The target is a DUF438 domain-containing protein.

Target sequence: MVFRENNILYPTLKALLGKGEWLAIKQQEKEFGYYGIEVKDKWRPDVKPIYPYEISEVISEEQLSKIPDYMKKELSKREVKIQPDTYKIYNEKDIALEVGFLNSENLNLIFKYLPIDITYIDENDRVKFYSGGSRLFKRSPSIIGRPVQLCHPPKSVYMVNKILDAFKSGKRDFAEFWIQMGERFVYIKYFALRDEEGNYKGTLEVTQEIGYFKELEGEKRLLDWE

Starting binder sequence: MSQKDYIIENLIDFAEMLLDEIRDPSVRRELRSIIRRLETGDVSEEEVKELLIRLTRIAKREGSKLAKEYASFFSQFMDPEDEEELYRALQ

In silico complex, binder last:
Amino acid sequence: MVFRENNILYPTLKALLGKGEWLAIKQQEKEFGYYGIEVKDKWRPDVKPIYPYEISEVISEEQLSKIPDYMKKELSKREVKIQPDTYKIYNEKDIALEVGFLNSENLNLIFKYLPIDITYIDENDRVKFYSGGSRLFKRSPSIIGRPVQLCHPPKSVYMVNKILDAFKSGKRDFAEFWIQMGERFVYIKYFALRDEEGNYKGTLEVTQEIGYFKELEGEKRLLDWE
Amino acid sequence: MSQKDYIIENLIDFAEMLLDEIRDPSVRRELRSIIRRLETGDVSEEEVKELLIRLTRIAKREGSKLAKEYASFFSQFMDPEDEEELYRALQ
């Protein structure tokens, strides 16, 4: 039995990559059942997922009846025992997400290596998180909990408030800018974050240096490591 | 553009906004001197911090609300010890 991939996220990523530009991934909040179970709150601690690799160590007669006839003949000729992968991907420290599992160490590493800078602002205009790693600009941990307006030069606060007001009122779902900063070409996008009911849940700021992407030509399909 | 260059640009803006508010000739001369120093482009990171502290003290002494607003903006680029020194200048 094969667990089906998220049909909305995968096609969305393909469409965005086809344009040759990196766009912030729109978060998808959908409740999908695992193995036919409908779950409102995914990955509760008292609910254990059942994965295809945990179902069988040996092919049963029922499973064998579902294999194409040509495969049955090959399996018989070779006396092959099909052994499922028994690797456990989940561990006690993980937080279950809509798809998969992460702990805080995993998240820190992921954000360190993503080629984008992220800042999350809660629904009360407070900076709640910023990504680590190689940032375009250094950020002090002291901004955690600070009103986002106080993270901008005074002359910029009007524009910050205009964006936030449009997001909170529902008039806009994003704002984007791009500027040349010396030799760097910087793309900035703000997203209004909304739950499944459309309620404003904060703002995501994504910043990326994209000069290199604008200069790419042709294709690179093979590794060129020497 | 480096982070230092970005900070310098905003320090010049801070000083220029203070020039729009302040009429005392000796304070205005000090502000212009700071702007000229920042515009040379050869200031060290340590001197940039010193000039930020000076501008903050000038703004606080002159009763400008820009002191708190700019200190909040600049503190995000500073280490904890430098942040503490900057906020002490607002006392």
């Amino acid at each position: 039995m094969v667990f089906r991939e998220n049909n909305i996220l995968y096609p969305t990523l393909k469409a965005l990559l086809g344009k040759g530009e990196w766009l912030a991934i729109k978060q998808q909040e959908k409740e999908f059942g695992y193995y036919g179970i409908e779950v409102k709150d995914k990955w509760r601690p008292d609910v254990k997922p059942i994965y295809p690799y945990e179902i069988s160590e040996v092919i049963s007669e029922e499973q064998l009846s579902k294999i194409p006839d040509y495969m049955k003949k090959e399996l018989s000729k070779r006396e092959v025992k099909i052994q499922p992968d028994t690797y456990k991907i989940y561990n006690e420290k993980d937080i279950a997400l809509e798809v998969g599992f992460l702990n805080s160490e995993n998240l820190n590493l992921i954000f360190k290596y993503l080629p984008i800078d992220i800042t999350y602002i809660d629904e009360n205009d407070r900076v709640k998180f910023y990504s680590g790693g190689s940032r375009l600009f250094k950020r002090s941990p002291s901004i955690i909990g600070r009103p986002v307006q106080l993270c901008h030069p005074p002359k910029s606060v009007y524009m910050v408030n205009k964006i936030l007001d449009a997001f909170k009122s529902g008039k806009r779902d994003f704002a984007e800018f791009w500027i040349q900063m010396g030799e760097r070409f910087v793309y900035i996008k703000y997203f209004a974050l909304r739950d499944e009911e459309g309620n404003y849940k904060g703002t995501l700021e994504v910043t990326q240096e994209i000069g290199y992407f604008k200069e790419l030509e042709g294709e690179k399909r093979l590794l060129d490591w020497e | 553009m480096s982070q230092k260059d970005y900070i310098i640009e905003n320090l010049i803006d801070f000083a220029e906004m203070l020039l729009d508010e302040i009429r005392d000739p000796s304070v205005r001369r000090e502000l212009r001197s700071i702007i000229r120093r920042l515009e040379t482009g050869d200031v060290s990171e340590e001197e940039v911090k010193e000039l930020l502290i000076r501008l903050t003290r000038i703004a606080k002494r002159e009763g400008s609300k820009l002191a708190k607003e700019y200190a909040s903006f600049f503190s995000q680029f500073m280490d904890p010890e430098d942040e503490e020194e900057l906020y002490r200048a607002l006392q």

Nothing here is measured: every structure and every effect on binding is a model's prediction.

## Variant 1

Binder substitutions N10F, S72F, Q76N and E83H together give a far poorer predicted binder. The model cannot place it reliably, so only the old contacts are informative. In helix 4, S72 and Q76 hydrogen-bond to the target's backbone at L150 and C151, while E83 in helix 5 bonds to target S140 and S142. N10 only grazes target P153. Bulky phenylalanine and shorter asparagine may disrupt this close polar fit, but no substitution can be blamed individually.

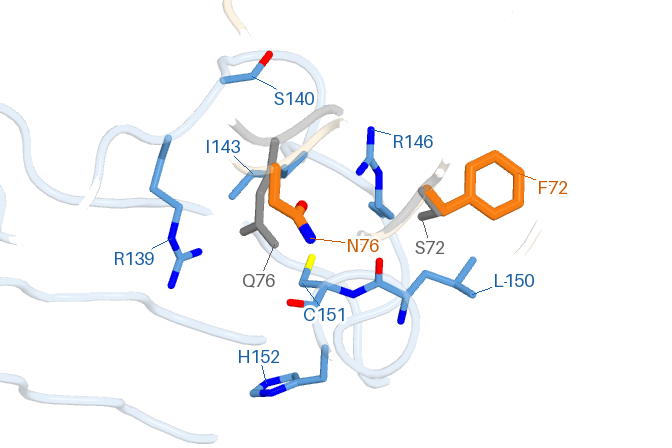
Q76N and S72F laid onto the earlier design's pose near target S140, R146, L150 and C151, with old side chains gray, new ones orange and target residues blue. Throughout, dashed lines are the polar contacts of just the one model drawn; some don't hold up in repeat predictions, and the text doesn't count them.

## Variant 2

Y6P alone is predicted to diminish binding sharply. The tyrosine, in binder helix 1, rests against target F137, and the proline variant has no dependable docked structure. Proline removes the aromatic ring and lacks the backbone NH that a helix uses for hydrogen bonding, so both packing and fold may suffer.

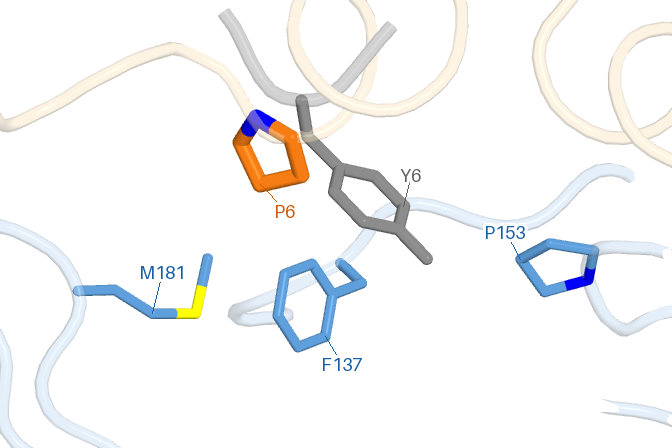
Y6P with target F137, P153 and M181.

## Variant 3

With M78E, E83F and Y87F, the binder is inferior by the score. Loop position 78 remains at the fringe of target K138 and S140. In helix 5, F83 leans on target S142 but cannot make the glutamate's hydrogen bonds, and F87 lacks the hydroxyl that bonded to target R146. The lost polar contacts are a plausible cause, though their effects are not separated.

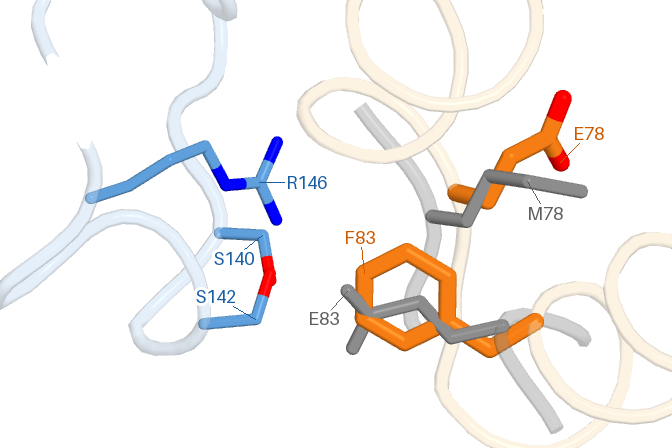
E83F and M78E with target S140, S142 and R146.

## Variant 4

E69Q, in helix 4, yields a better predicted binder and becomes the running best. Both side chains lie against target P154, so the contacts do not explain the gain. Glutamine keeps the length and drops the negative charge, which may suit a position beside a proline ring and backbone carbonyls.

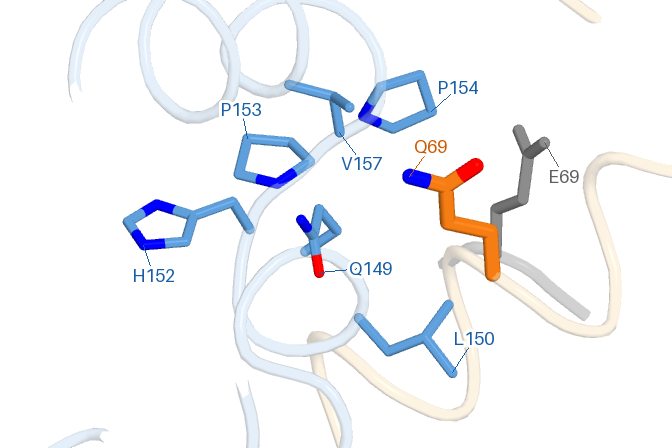
E69Q with target Q149, L150, H152 and P154.

## Variant 5

The combination of Q69H, F77E and E83D is far inferior to the running best by the score. H69 keeps the contact with target P154, touches L150 and hydrogen-bonds to the backbone of Q149 and H152. However, E77 gives up the phenylalanine's packing against target F137, and the shorter D83 only brushes S140. Binder Q3 also loses its hold on target F137 and K138. These losses seem to outweigh the added contacts.

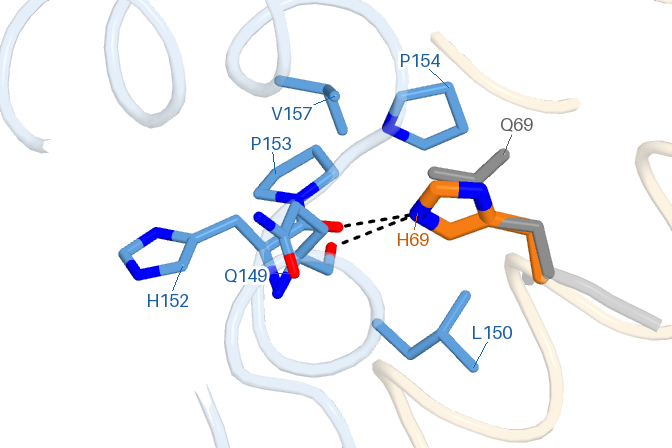
Q69H with target Q149, L150, H152 and P154.

## Variant 6

Q3L, D13A, E83D and Y87L together cause a large drop in predicted binding, leaving no trustworthy pose. In helix 1, Q3 had hydrogen-bonded to the backbone of target K138, and D13 had formed a salt bridge with target K155. Neither leucine nor alanine can supply those interactions. E83 is shortened again, while Y87 was only marginally in contact with target R146. Several polar anchors are probably weakened at once.

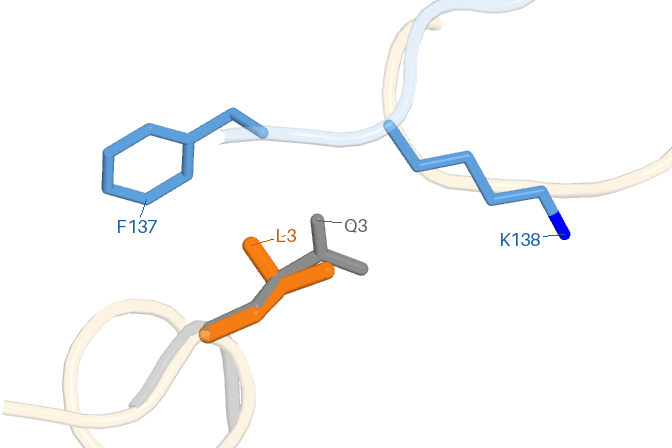
Q3L laid onto the earlier design's pose, with target F137 and K138.

## Variant 7

Y87F on its own leaves predicted binding about the same and is not kept. A faint contact with target R146 disappears and the binder settles a little differently. The hydroxyl appears dispensable in this background, which hints that M78E or E83F mattered more in variant 3.

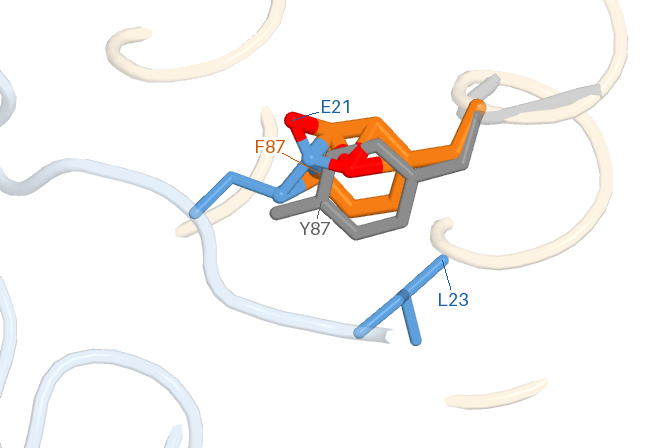
Y87F with target E21 and L23, the old binder laid onto the new pose.

## Variant 8

D5Y is roughly equal by the score, so the running best stands. Neither residue at this helix 1 position holds a contact with the target. Elsewhere, binder Q3 trades packing against target F137 for K138, and binder Q76 meets target R139, with no evident net benefit.

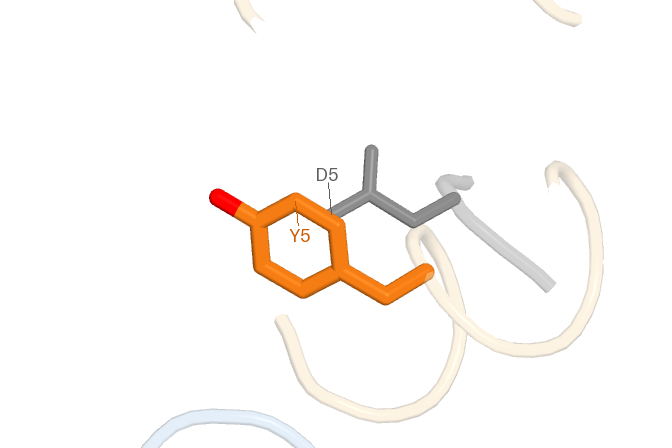
D5Y, with no target residue close enough to be drawn.

## Variant 9

S2V, D5Y and K68P together are predicted to boost binding, and all are carried forward. Where S2 only skimmed target R184, V2 nestles among L136, F137, M181 and R184, a largely nonpolar patch suited to valine. The binder repositions, Y5 now meets target G182, and binder Q76 gains a hydrogen bond to target R139. Position 68, in helix 4, stays off the interface. Since D5Y alone was neutral, S2V is the likeliest contributor, but it is not tested separately.

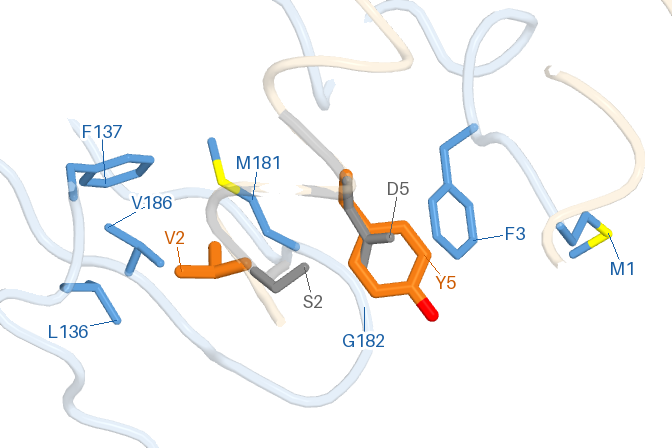
S2V and D5Y with target L136, F137, M181 and G182, the old binder laid onto the new pose.

## Variant 10

E84A makes no appreciable difference to predicted binding and is dropped. The docking changes somewhat, but this helix 5 position, unlike its neighbor E83, engages the target with neither side chain.

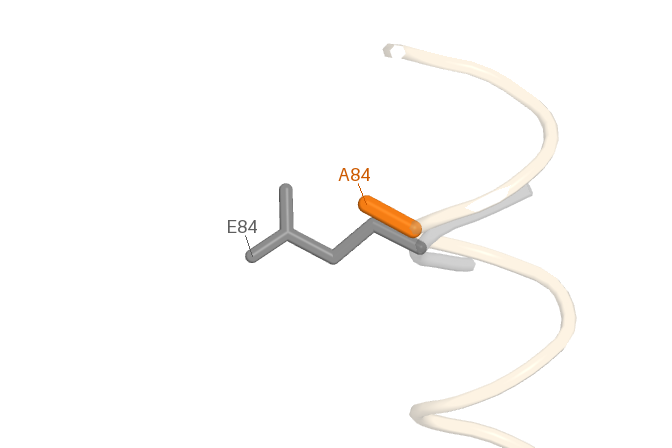
E84A, with no target residue close enough to be drawn.

## Variant 11

S33A scores level with the running best and is not adopted. The position lies in helix 2, off the interface. The binder moves and its D13 loses packing against target K155, apparently at little cost.

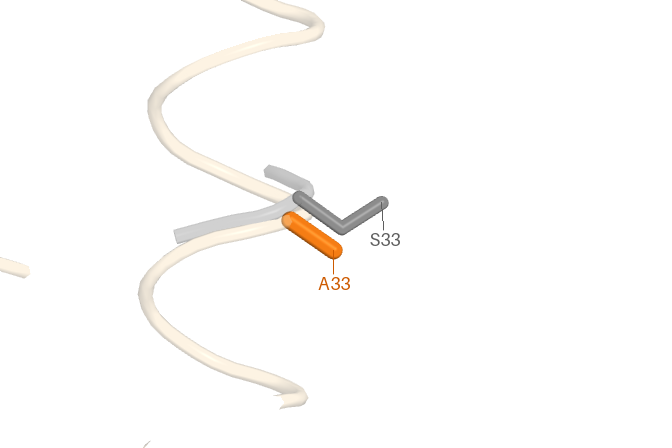
S33A, with no target residue close enough to be drawn.

## Variant 12

Combining E39R, Q69E, F73Y and Q91H makes a much poorer predicted binder. Positions 39 and 91 do not engage the target. In the running best, Q69 donates hydrogen bonds to the backbone of target Q149 and H152, which a charged glutamate cannot do. Y73 keeps the contacts with target H152 and P153 and adds C151, but binder L66, Y70 and S72 lose packing as the pose changes. A cost from Q69E agrees with variant 4, although the added hydroxyl at 73 may also interfere.

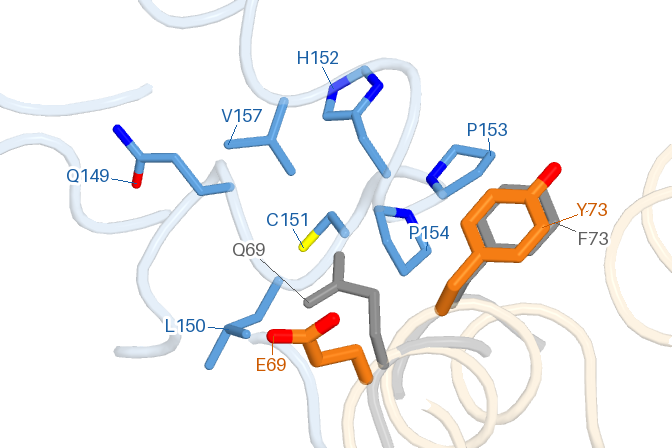
Q69E and F73Y with target Q149, C151, H152, P153 and P154.

## Variant 13

Y5M, Y6L, T40L and S75Y are jointly predicted to diminish binding greatly. M5 reaches target M181 as well as G182, but L6 retains only F137, whereas the tyrosine also spanned M181. In helix 4, Y75 loses the serine's hydrogen bond to target R146. Position 40 remains out of contact. The binder is displaced, and its Q69 no longer bonds to the target's backbone. Less reach at 6 and more bulk at 75 could each contribute.

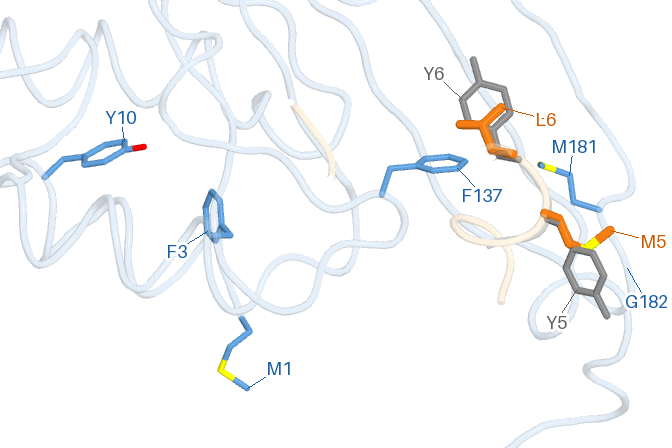
Y5M and Y6L with target F137, M181 and G182.

## Variant 14

The variant carrying M1S, S33A, S64F and Y87F is superior by the score and becomes the running best. The contacts offer no explanation: none of the new residues holds onto the target, and binder Y70 loses target P153 as the pose adjusts. S33A and Y87F were each neutral alone, so the loop substitutions M1S and S64F, or the combination, may act indirectly through the binder's shape.

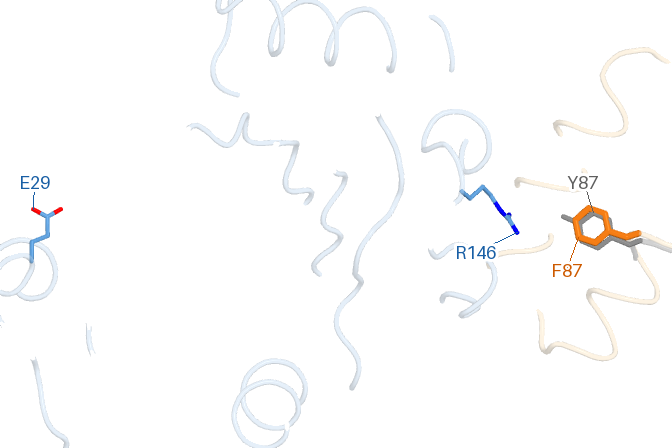
Y87F with target E29 and R146.

## Variant 15

With S44D, predicted binding is essentially unchanged, and the substitution is not kept. The binder sits somewhat differently, but this loop position stays clear of the target, leaving the new charge without a partner there.

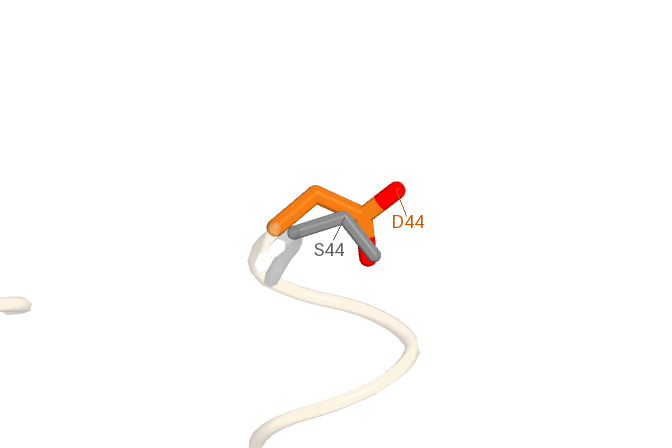
S44D, the old binder laid onto the new pose, with no target residue close enough to be drawn.

## What the predictions favor

The overall best is variant 14, a far better predicted binder than the start, with a confidently modelled interface. It carries M1S, S2V, D5Y, S33A, S64F, K68P, E69Q and Y87F.

Final binder sequence: SVQKYYIIENLIDFAEMLLDEIRDPSVRRELRAIIRRLETGDVSEEEVKELLIRLTRIAKREGFKLAPQYASFFSQFMDPEDEEELFRALQ

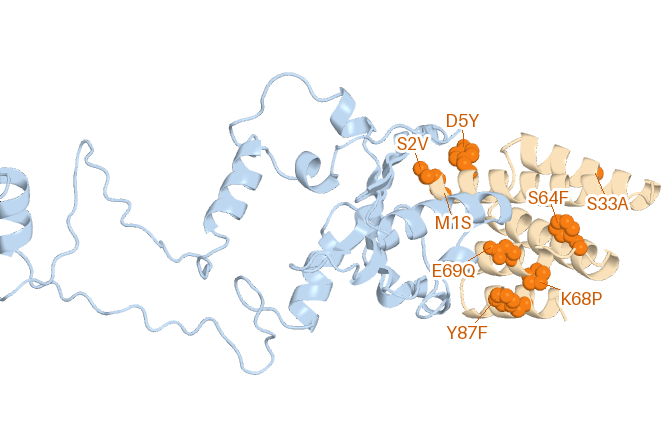
The whole final complex, with the target pale blue, the binder pale orange and side chains that differ from the start as orange spheres.

The predictions favor nonpolar coverage of the target patch around F137 and M181, using a compact hydrophobic residue at binder position 2 and aromatic rings at 6 and 77. Beside them, binder Q3 hydrogen-bonds to the backbone of target K138.

Helix 4 carries much of the remaining interface. Binder L66, Y70 and F73 cover target H152 to P154, and neutral glutamine is preferred to glutamate at 69, the only substitution to improve predicted binding when tried alone. Small polar serines at 72 and 75 bond to target R146, and Q76 reaches target R139, S140 and C151. Acidic residues complete the edges: binder D13 lies against target K155, D79 pairs with K138, and E83 bonds to S140 and S142.

The predictions argue against proline at 6 and glutamate at 69. They also discourage bulky rings at 72 and 75, charge at 77, loss of polar groups at 3 and 13, and replacement of Q76 or E83, although that evidence comes only from combined substitutions. Positions 33, 44, 84 and 87 tolerate the single substitutions tried.